The target is a four-helix bundle copper-binding protein from Niabella: METFGNRMAELLNRCAAVCDHCAAACLKEKEVELLAACIEADMACAAVCRTTALLLELGIGEQNALLLCAEVCKHCADECNKHEHDHCRACTEICNECAVECGQSAVA

The starting binder is a nanobody, numbered sequentially along its chain: QVQLQESGGGLVQAGGSLRLSCKASGIISSDSMMTWYRQAPGKERELVALITSSDEPNTVDSVKGRFTISRDNVQNTVYLEMNNLKPEDTAVYYCNAISVRRFGKYWGQGTQVTVSS

All structures and binding effects here are computed, and it would take experiments to confirm them.

## Variant 1: Asp31→Lys

Asp31→Lys, in the binder's CDR1, is predicted to strengthen binding. Both side chains only graze the target's Glu71. Removing a negative charge near that glutamate could help, but no new contact explains the gain. This variant becomes the template, the design on which further swaps are made.

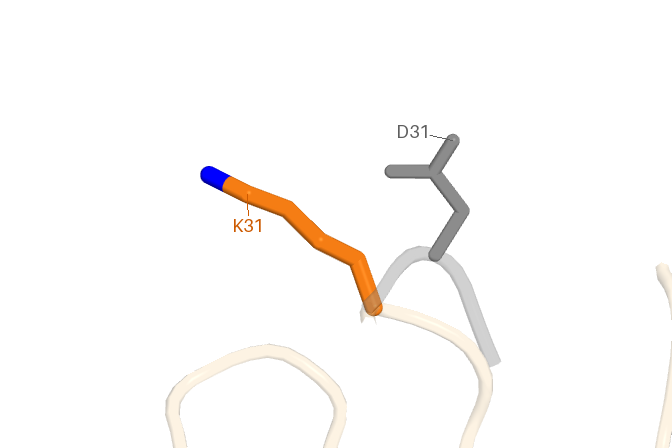
Asp31→Lys, with the old side chain gray and the new one orange; target residues, blue in these close-ups, are too distant to be drawn here. In every panel, a dashed line is a polar contact in that particular model; only those that persist from model to model count as bonds in the text.

## Variant 2: Met33→Trp + Glu56→Tyr

Met33→Trp + Glu56→Tyr is computed to be highly unfavorable. In the template, Met33 lies against the target's Leu67 and Glu71 and hydrogen-bonds to Glu71 through its backbone, while Glu56 in CDR2 touches the target's Val100. With the two aromatics, no reliable binding pose emerges. Crowding is plausible, though either swap could be responsible.

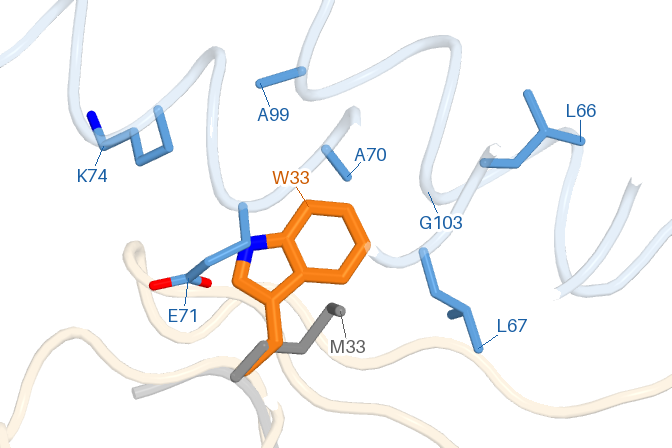
Met33→Trp, overlaid on the template's pose, near the target's Leu67, Ala70, Glu71 and Lys74.

## Variant 3: Asn58→Phe

Asn58→Phe scores far below the template. The CDR2 asparagine rests on the target's Val107, a nonpolar partner that might seem to suit a ring. Yet the modelled complex becomes too uncertain to interpret, so the contacts offer no explanation.

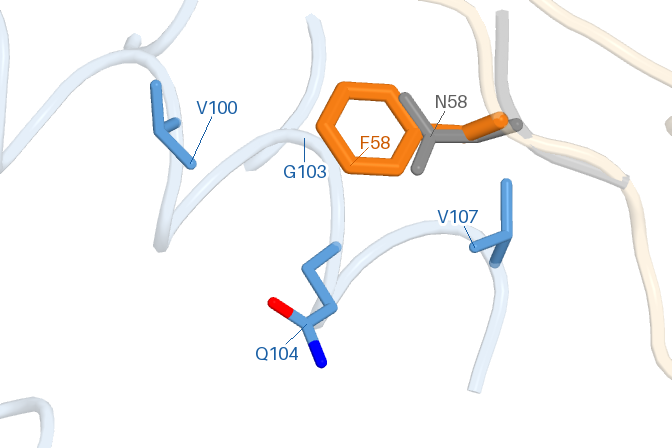
Asn58→Phe beside the target's Val100, Gly103, Gln104 and Val107.

## Variant 4: Thr59→Lys

Thr59→Lys is predicted to destabilize the complex severely. Thr59 sits at the rim of the interface, just brushing the target's Val107, and the lysine variant has no dependable pose. So slight a contact does not account for so large a loss.

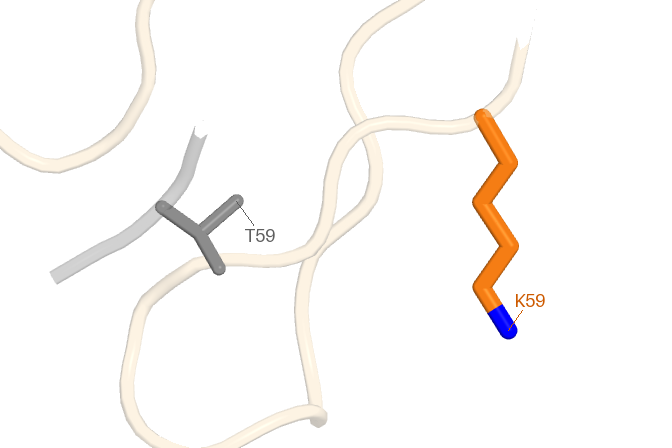
Thr59→Lys, overlaid on the template's pose, with no target residue near enough to draw.

## Variant 5: Ser54→Gly

Ser54→Gly is predicted to strengthen binding substantially, and it becomes the new template. Ser54 in CDR2 packs against the target's Lys74 and hydrogen-bonds to it, whereas glycine hardly reaches it. The gain thus comes despite lost contacts. Glycine can adopt backbone angles that other residues find costly, so it may let the loop settle more comfortably.

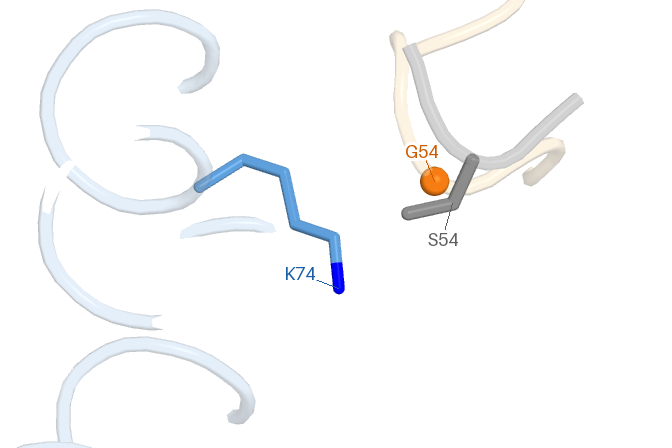
Ser54→Gly next to the target's Lys74.

## Variant 6: Ser32→Asp + Asn58→Thr + Ile98→Leu

Ser32→Asp + Asn58→Thr + Ile98→Leu scores far below the template and yields no trustworthy pose. Before the swaps, Ser32 skims the target's Glu71, Asn58 lies on its Gln104 and Val107, and Ile98 in CDR3 meets its Leu67. Aspartate might be repelled by Glu71, or the reshaped side chains might fit poorly, but the three effects cannot be separated.

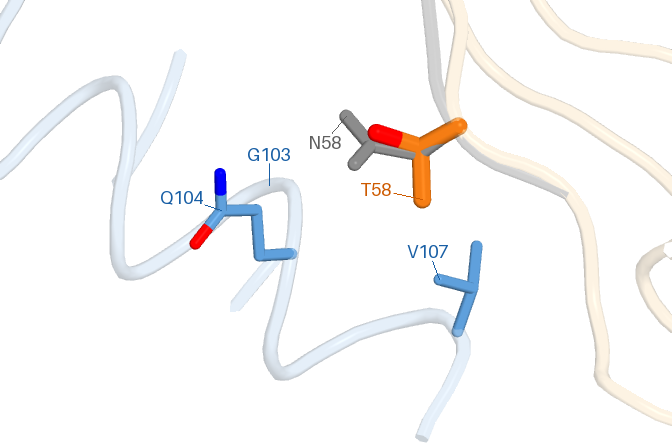
Asn58→Thr, overlaid on the template's pose, near the target's Gly103, Gln104 and Val107.

## Variant 7: Asn58→Leu

Asn58→Leu scores about level with the template, which stays in place. Leucine keeps the contacts with the target's Gln104 and Val107 and adds Gly103. Nearby, the binder's Glu56 trades its contact with the target's Val100 for a hydrogen bond to Gln104. The site appears to accept a nonpolar side chain, though the extra contact brings no net gain.

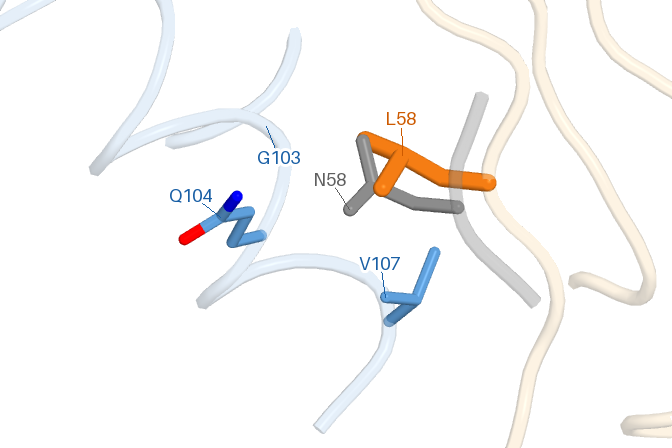
Asn58→Leu against the target's Gly103, Gln104 and Val107.

## Variant 8: Met33→Gly + Asn58→Phe

Met33→Gly + Asn58→Phe is predicted to weaken binding. Glycine gives up methionine's packing on the target's Leu67, Ala70 and Glu71, leaving a backbone hydrogen bond to Glu71. Phe58 now has a defined position, covering the target's Val100 and Gly103 as well as Gln104 and Val107.

Other binder residues adjust. Leu50 moves from the target's Val107 to Leu67, Leu47 picks up Val107, and the Ser53 backbone bonds to Glu71. These gains may not repay the loss of methionine, and the template is kept.

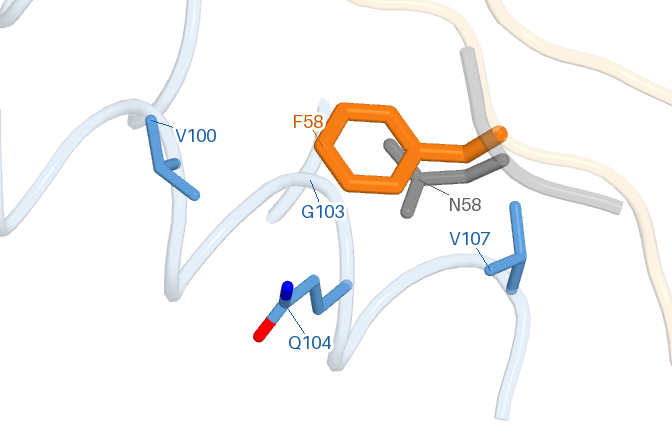
Asn58→Phe with the target's Val100, Gly103, Gln104 and Val107.

## Variant 9: Ser53→Lys

Ser53→Lys is computed to be strongly unfavorable, with no well-defined complex. The template's Ser53, in CDR2, hydrogen-bonds to the target's Glu71. Lysine could in principle pair with that glutamate, but it is probably too long for a spot that serine already reaches, and the target's own Lys74 is close by.

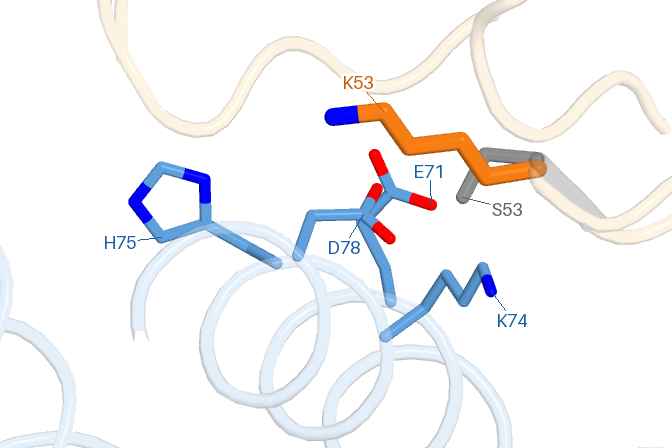
Ser53→Lys, overlaid on the template's pose, among the target's Glu71, Lys74, His75 and Asp78.

## Variant 10: Leu50→Gln

Leu50→Gln is predicted to weaken binding sharply. Leucine, in CDR2, rests on the target's Val107. Glutamine instead touches Leu67 and Gly103 and hydrogen-bonds to the Gly103 backbone, while the binder's Leu47 and Ser53 gain contacts with the target's Val107 and Lys74, respectively. One hydrogen bond may be poor compensation for burying a polar amide in such greasy surroundings.

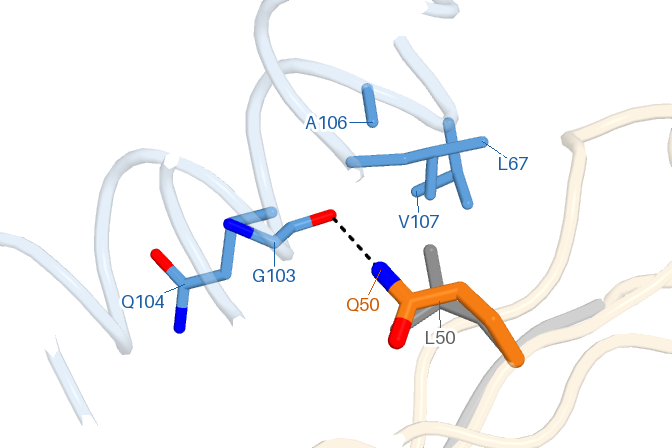
Leu50→Gln near the target's Leu67, Gly103 and Val107.

## Variant 11: Leu50→Phe

Leu50→Phe is computed to be unfavorable. The ring keeps the target's Val107 and also reaches Leu67, Gly103 and Ala106, but the binder's Asn58 loses touch with the target's Gln104. The chemistry matches this nonpolar patch, so the trouble may be size, with the ring disturbing its neighbors' fit.

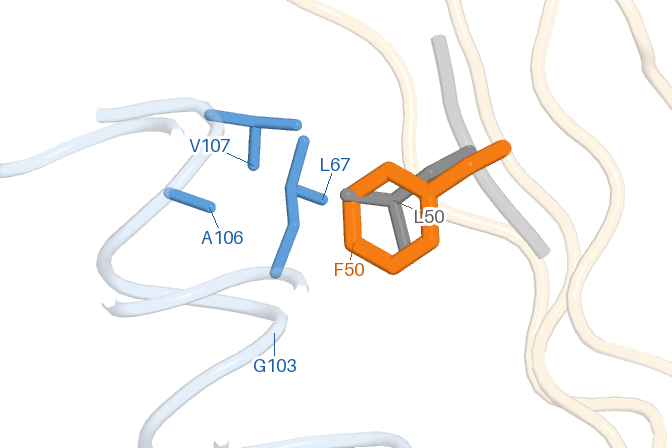
Leu50→Phe against the target's Leu67, Gly103, Ala106 and Val107.

## Variant 12: Leu50→Phe + Phe103→Met

Leu50→Phe + Phe103→Met is predicted to destabilize the complex. Phe50 makes the same contacts as before, and Asn58 again loses the target's Gln104. In the binder's CDR3, Met103 lies on the target's Leu68 just as Phe103 does. Since Phe50 alone also falls short, methionine offers no rescue but shows no clear harm of its own.

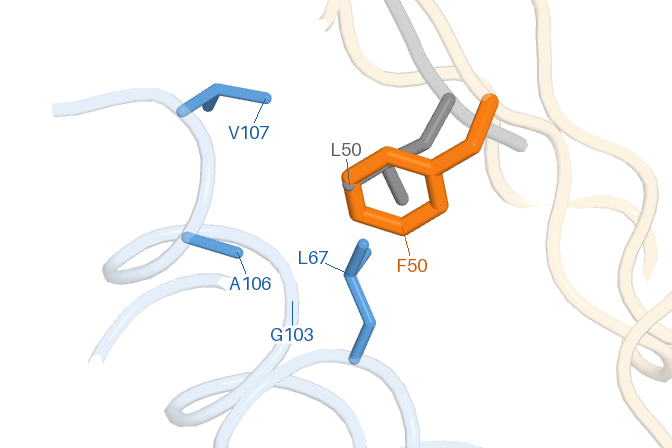
Leu50→Phe in the double variant, with the target's Leu67, Gly103, Ala106 and Val107.

## Variant 13: Ile28→Thr + Pro57→Thr + Asn58→His

Ile28→Thr + Pro57→Thr + Asn58→His scores well below the template. Binder positions 28 and 57 make no lasting contact with the target before or after, and His58 adds the target's Gly103 to Gln104 and Val107. These contacts do not explain the large drop. Losing proline could loosen CDR2, but none of the swaps is tested alone.

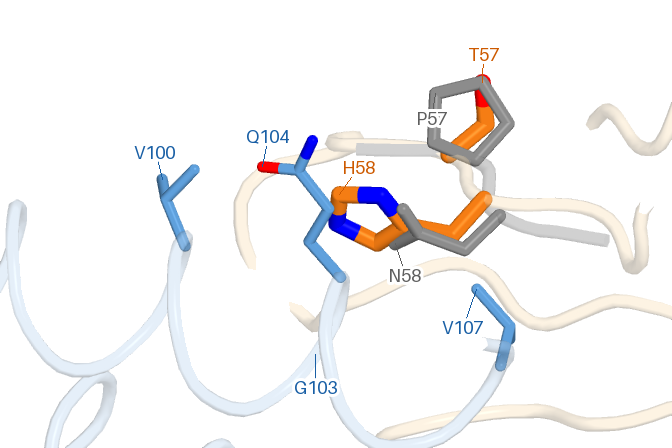
Asn58→His and Pro57→Thr near the target's Val100, Gly103, Gln104 and Val107.

## Variant 14: Arg101→Ala

Arg101→Ala is computed to be roughly neutral, and the template is unchanged. This CDR3 arginine only brushes the target's His75, and alanine makes no stable contact. The binder's Val100 lets go of the target's Glu71 and His75, while its Phe103 gains the target's Asn64. The long, charged side chain seems to contribute little overall.

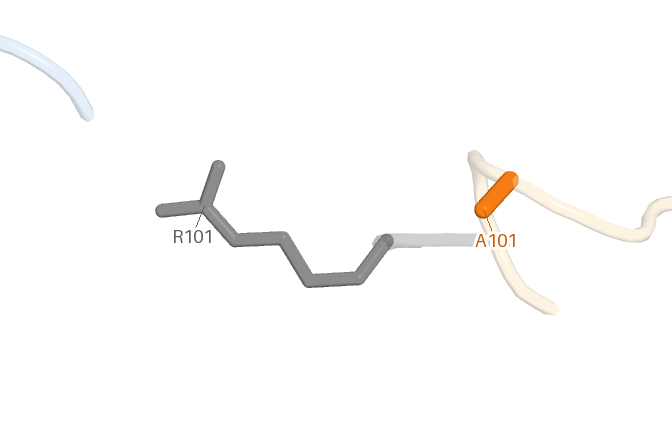
Arg101→Ala, with the template overlaid on the variant's pose and no target residue near enough to draw.

## Variant 15: Lys31→Glu + Met33→Gly + Asn58→Phe

Lys31→Glu + Met33→Gly + Asn58→Phe is predicted to stabilize the complex, and all three swaps enter the template. The contacts change as in variant 8. Gly33 gives up methionine's packing and bonds to the target's Glu71 through its backbone, while Phe58 spreads over the target's Val100, Gly103, Gln104 and Val107. The flat ring probably fits well over Gly103, where no side chain is in the way.

Only Glu31 distinguishes this design from variant 8, so it tips the balance, although neither it nor Lys31 holds a contact with the target. Lysine scored above aspartate here earlier, so no simple charge rule applies, and the effect may depend on the surrounding loop.

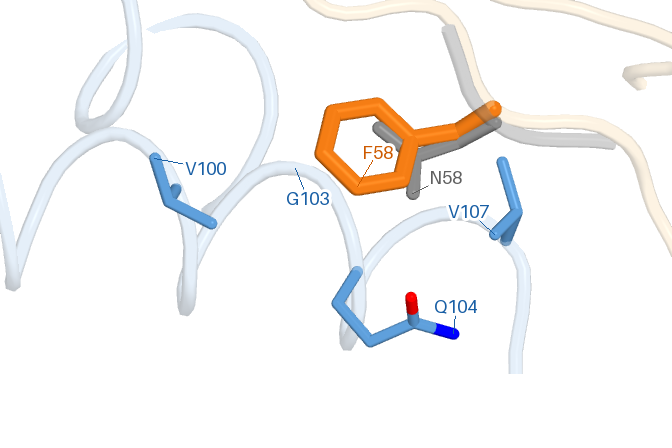
Asn58→Phe in the triple variant, with the target's Val100, Gly103, Gln104 and Val107.

## Variant 16: Ser53→Ala + Lys105→Arg

Ser53→Ala + Lys105→Arg is computed to be very unfavorable. Ser53 holds the target's Glu71 through both backbone and side chain, and alanine keeps only the backbone bond. In CDR3, Arg105 preserves lysine's hydrogen bond to the target's Asn64, and Arg101 gains a salt bridge to the target's Glu79. The missing hydroxyl is the likeliest cause, though a cost from Arg105 cannot be excluded.

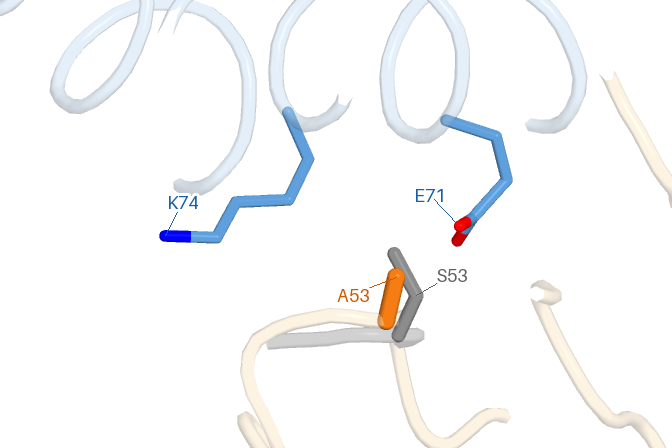
Ser53→Ala beside the target's Glu71 and Lys74.

## Variant 17: Ser29→Thr + Thr52→Leu

Ser29→Thr + Thr52→Leu scores above the template and replaces it. Position 29 in CDR1 has no persistent target contact either way. In CDR2, Thr52 scarcely reaches the target's Glu71, but leucine nestles among Ala70, Glu71, Lys74 and Ala99. The binder's Leu47 also gains the target's Leu67, while its Leu50 and Val100 lose the target's Gly103 and Glu71, respectively.

Leucine plausibly fills a hollow lined by two alanines and the carbon stems of two charged residues, though a contribution from Thr29 remains possible.

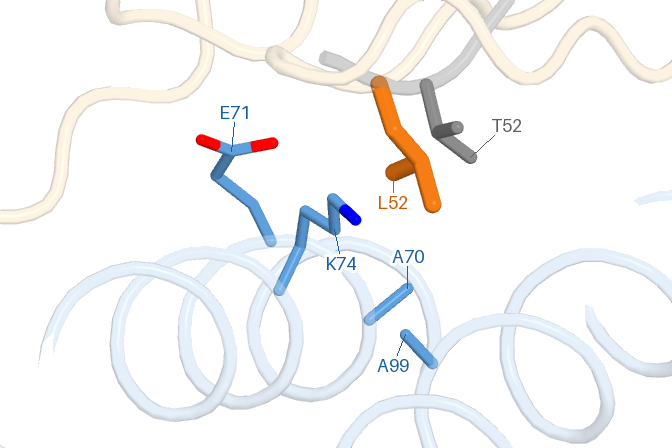
Thr52→Leu among the target's Ala70, Glu71, Lys74 and Ala99.

## Variant 18: Ser53→Trp

Ser53→Trp is predicted to destabilize the complex greatly, leaving no credible pose. Serine makes two hydrogen bonds to the target's Glu71. Tryptophan removes the hydroxyl and probably crowds the target helix. Together with the lysine and alanine variants, this suggests that the position needs to be both small and polar.

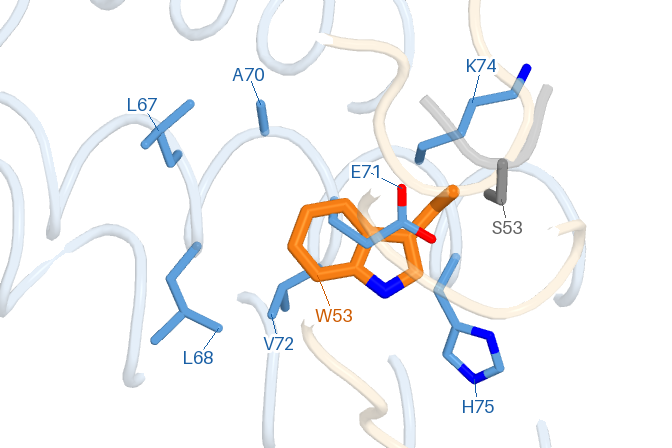
Ser53→Trp, overlaid on the template's pose, near the target's Leu67, Glu71, Lys74 and His75.

## Variant 19: Thr59→Asp

Thr59→Asp leaves predicted binding essentially unchanged and is not carried forward. Aspartate, like threonine, only skims the target's Val107, and the binder's Leu50 regains contact with that valine. This rim position tolerates a short acidic residue. The earlier loss with lysine might reflect its length, its charge or the different template.

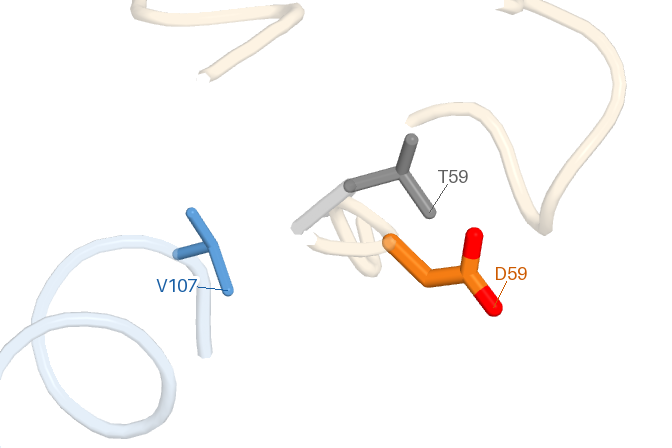
Thr59→Asp near the target's Val107.

## The final design

The best design overall is variant 17: QVQLQESGGGLVQAGGSLRLSCKASGIITSESGMTWYRQAPGKERELVALILSGDEPFTVDSVKGRFTISRDNVQNTVYLEMNNLKPEDTAVYYCNAISVRRFGKYWGQGTQVTVSS

It carries Ser29→Thr, Asp31→Glu, Met33→Gly, Thr52→Leu, Ser54→Gly and Asn58→Phe. It scores far above the starting nanobody, and its interface is predicted with confidence.

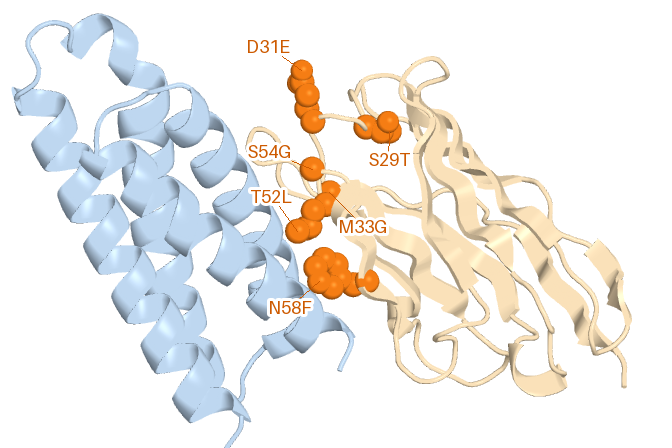
The final complex, with the target pale blue, the binder pale orange and the side chains that differ from the start as orange spheres.

## What this target wants

The predictions favor nonpolar side chains of the right size laid across the target's helices. The binder's Leu47, Leu50 and Ile98 gather around the target's Leu67, its Ile98 and Phe103 cover Leu68, and its Leu47 and Val60 meet Val107. Leucine at binder position 52 fits between the target's Ala70 and Ala99. Phe58 covers the target's surface from Val100 to Val107, but is favored only in company with Glu31, Gly33 and Gly54.

The main polar anchor is the target's Glu71, held by the backbones of the binder's Gly33 and Ser53 and by the Ser53 hydroxyl. In CDR3, Lys105 hydrogen-bonds to the target's Asn64, and Val100 rests on its Val72 and His75. At binder position 54, the predictions prefer glycine even at the price of a hydrogen bond.

They disfavor replacing Ser53, especially with something large, putting a polar amide or an aromatic ring at position 50, and placing lysine at 59. Extra contacts alone are a poor guide, since several variants add them and are still predicted to bind more weakly.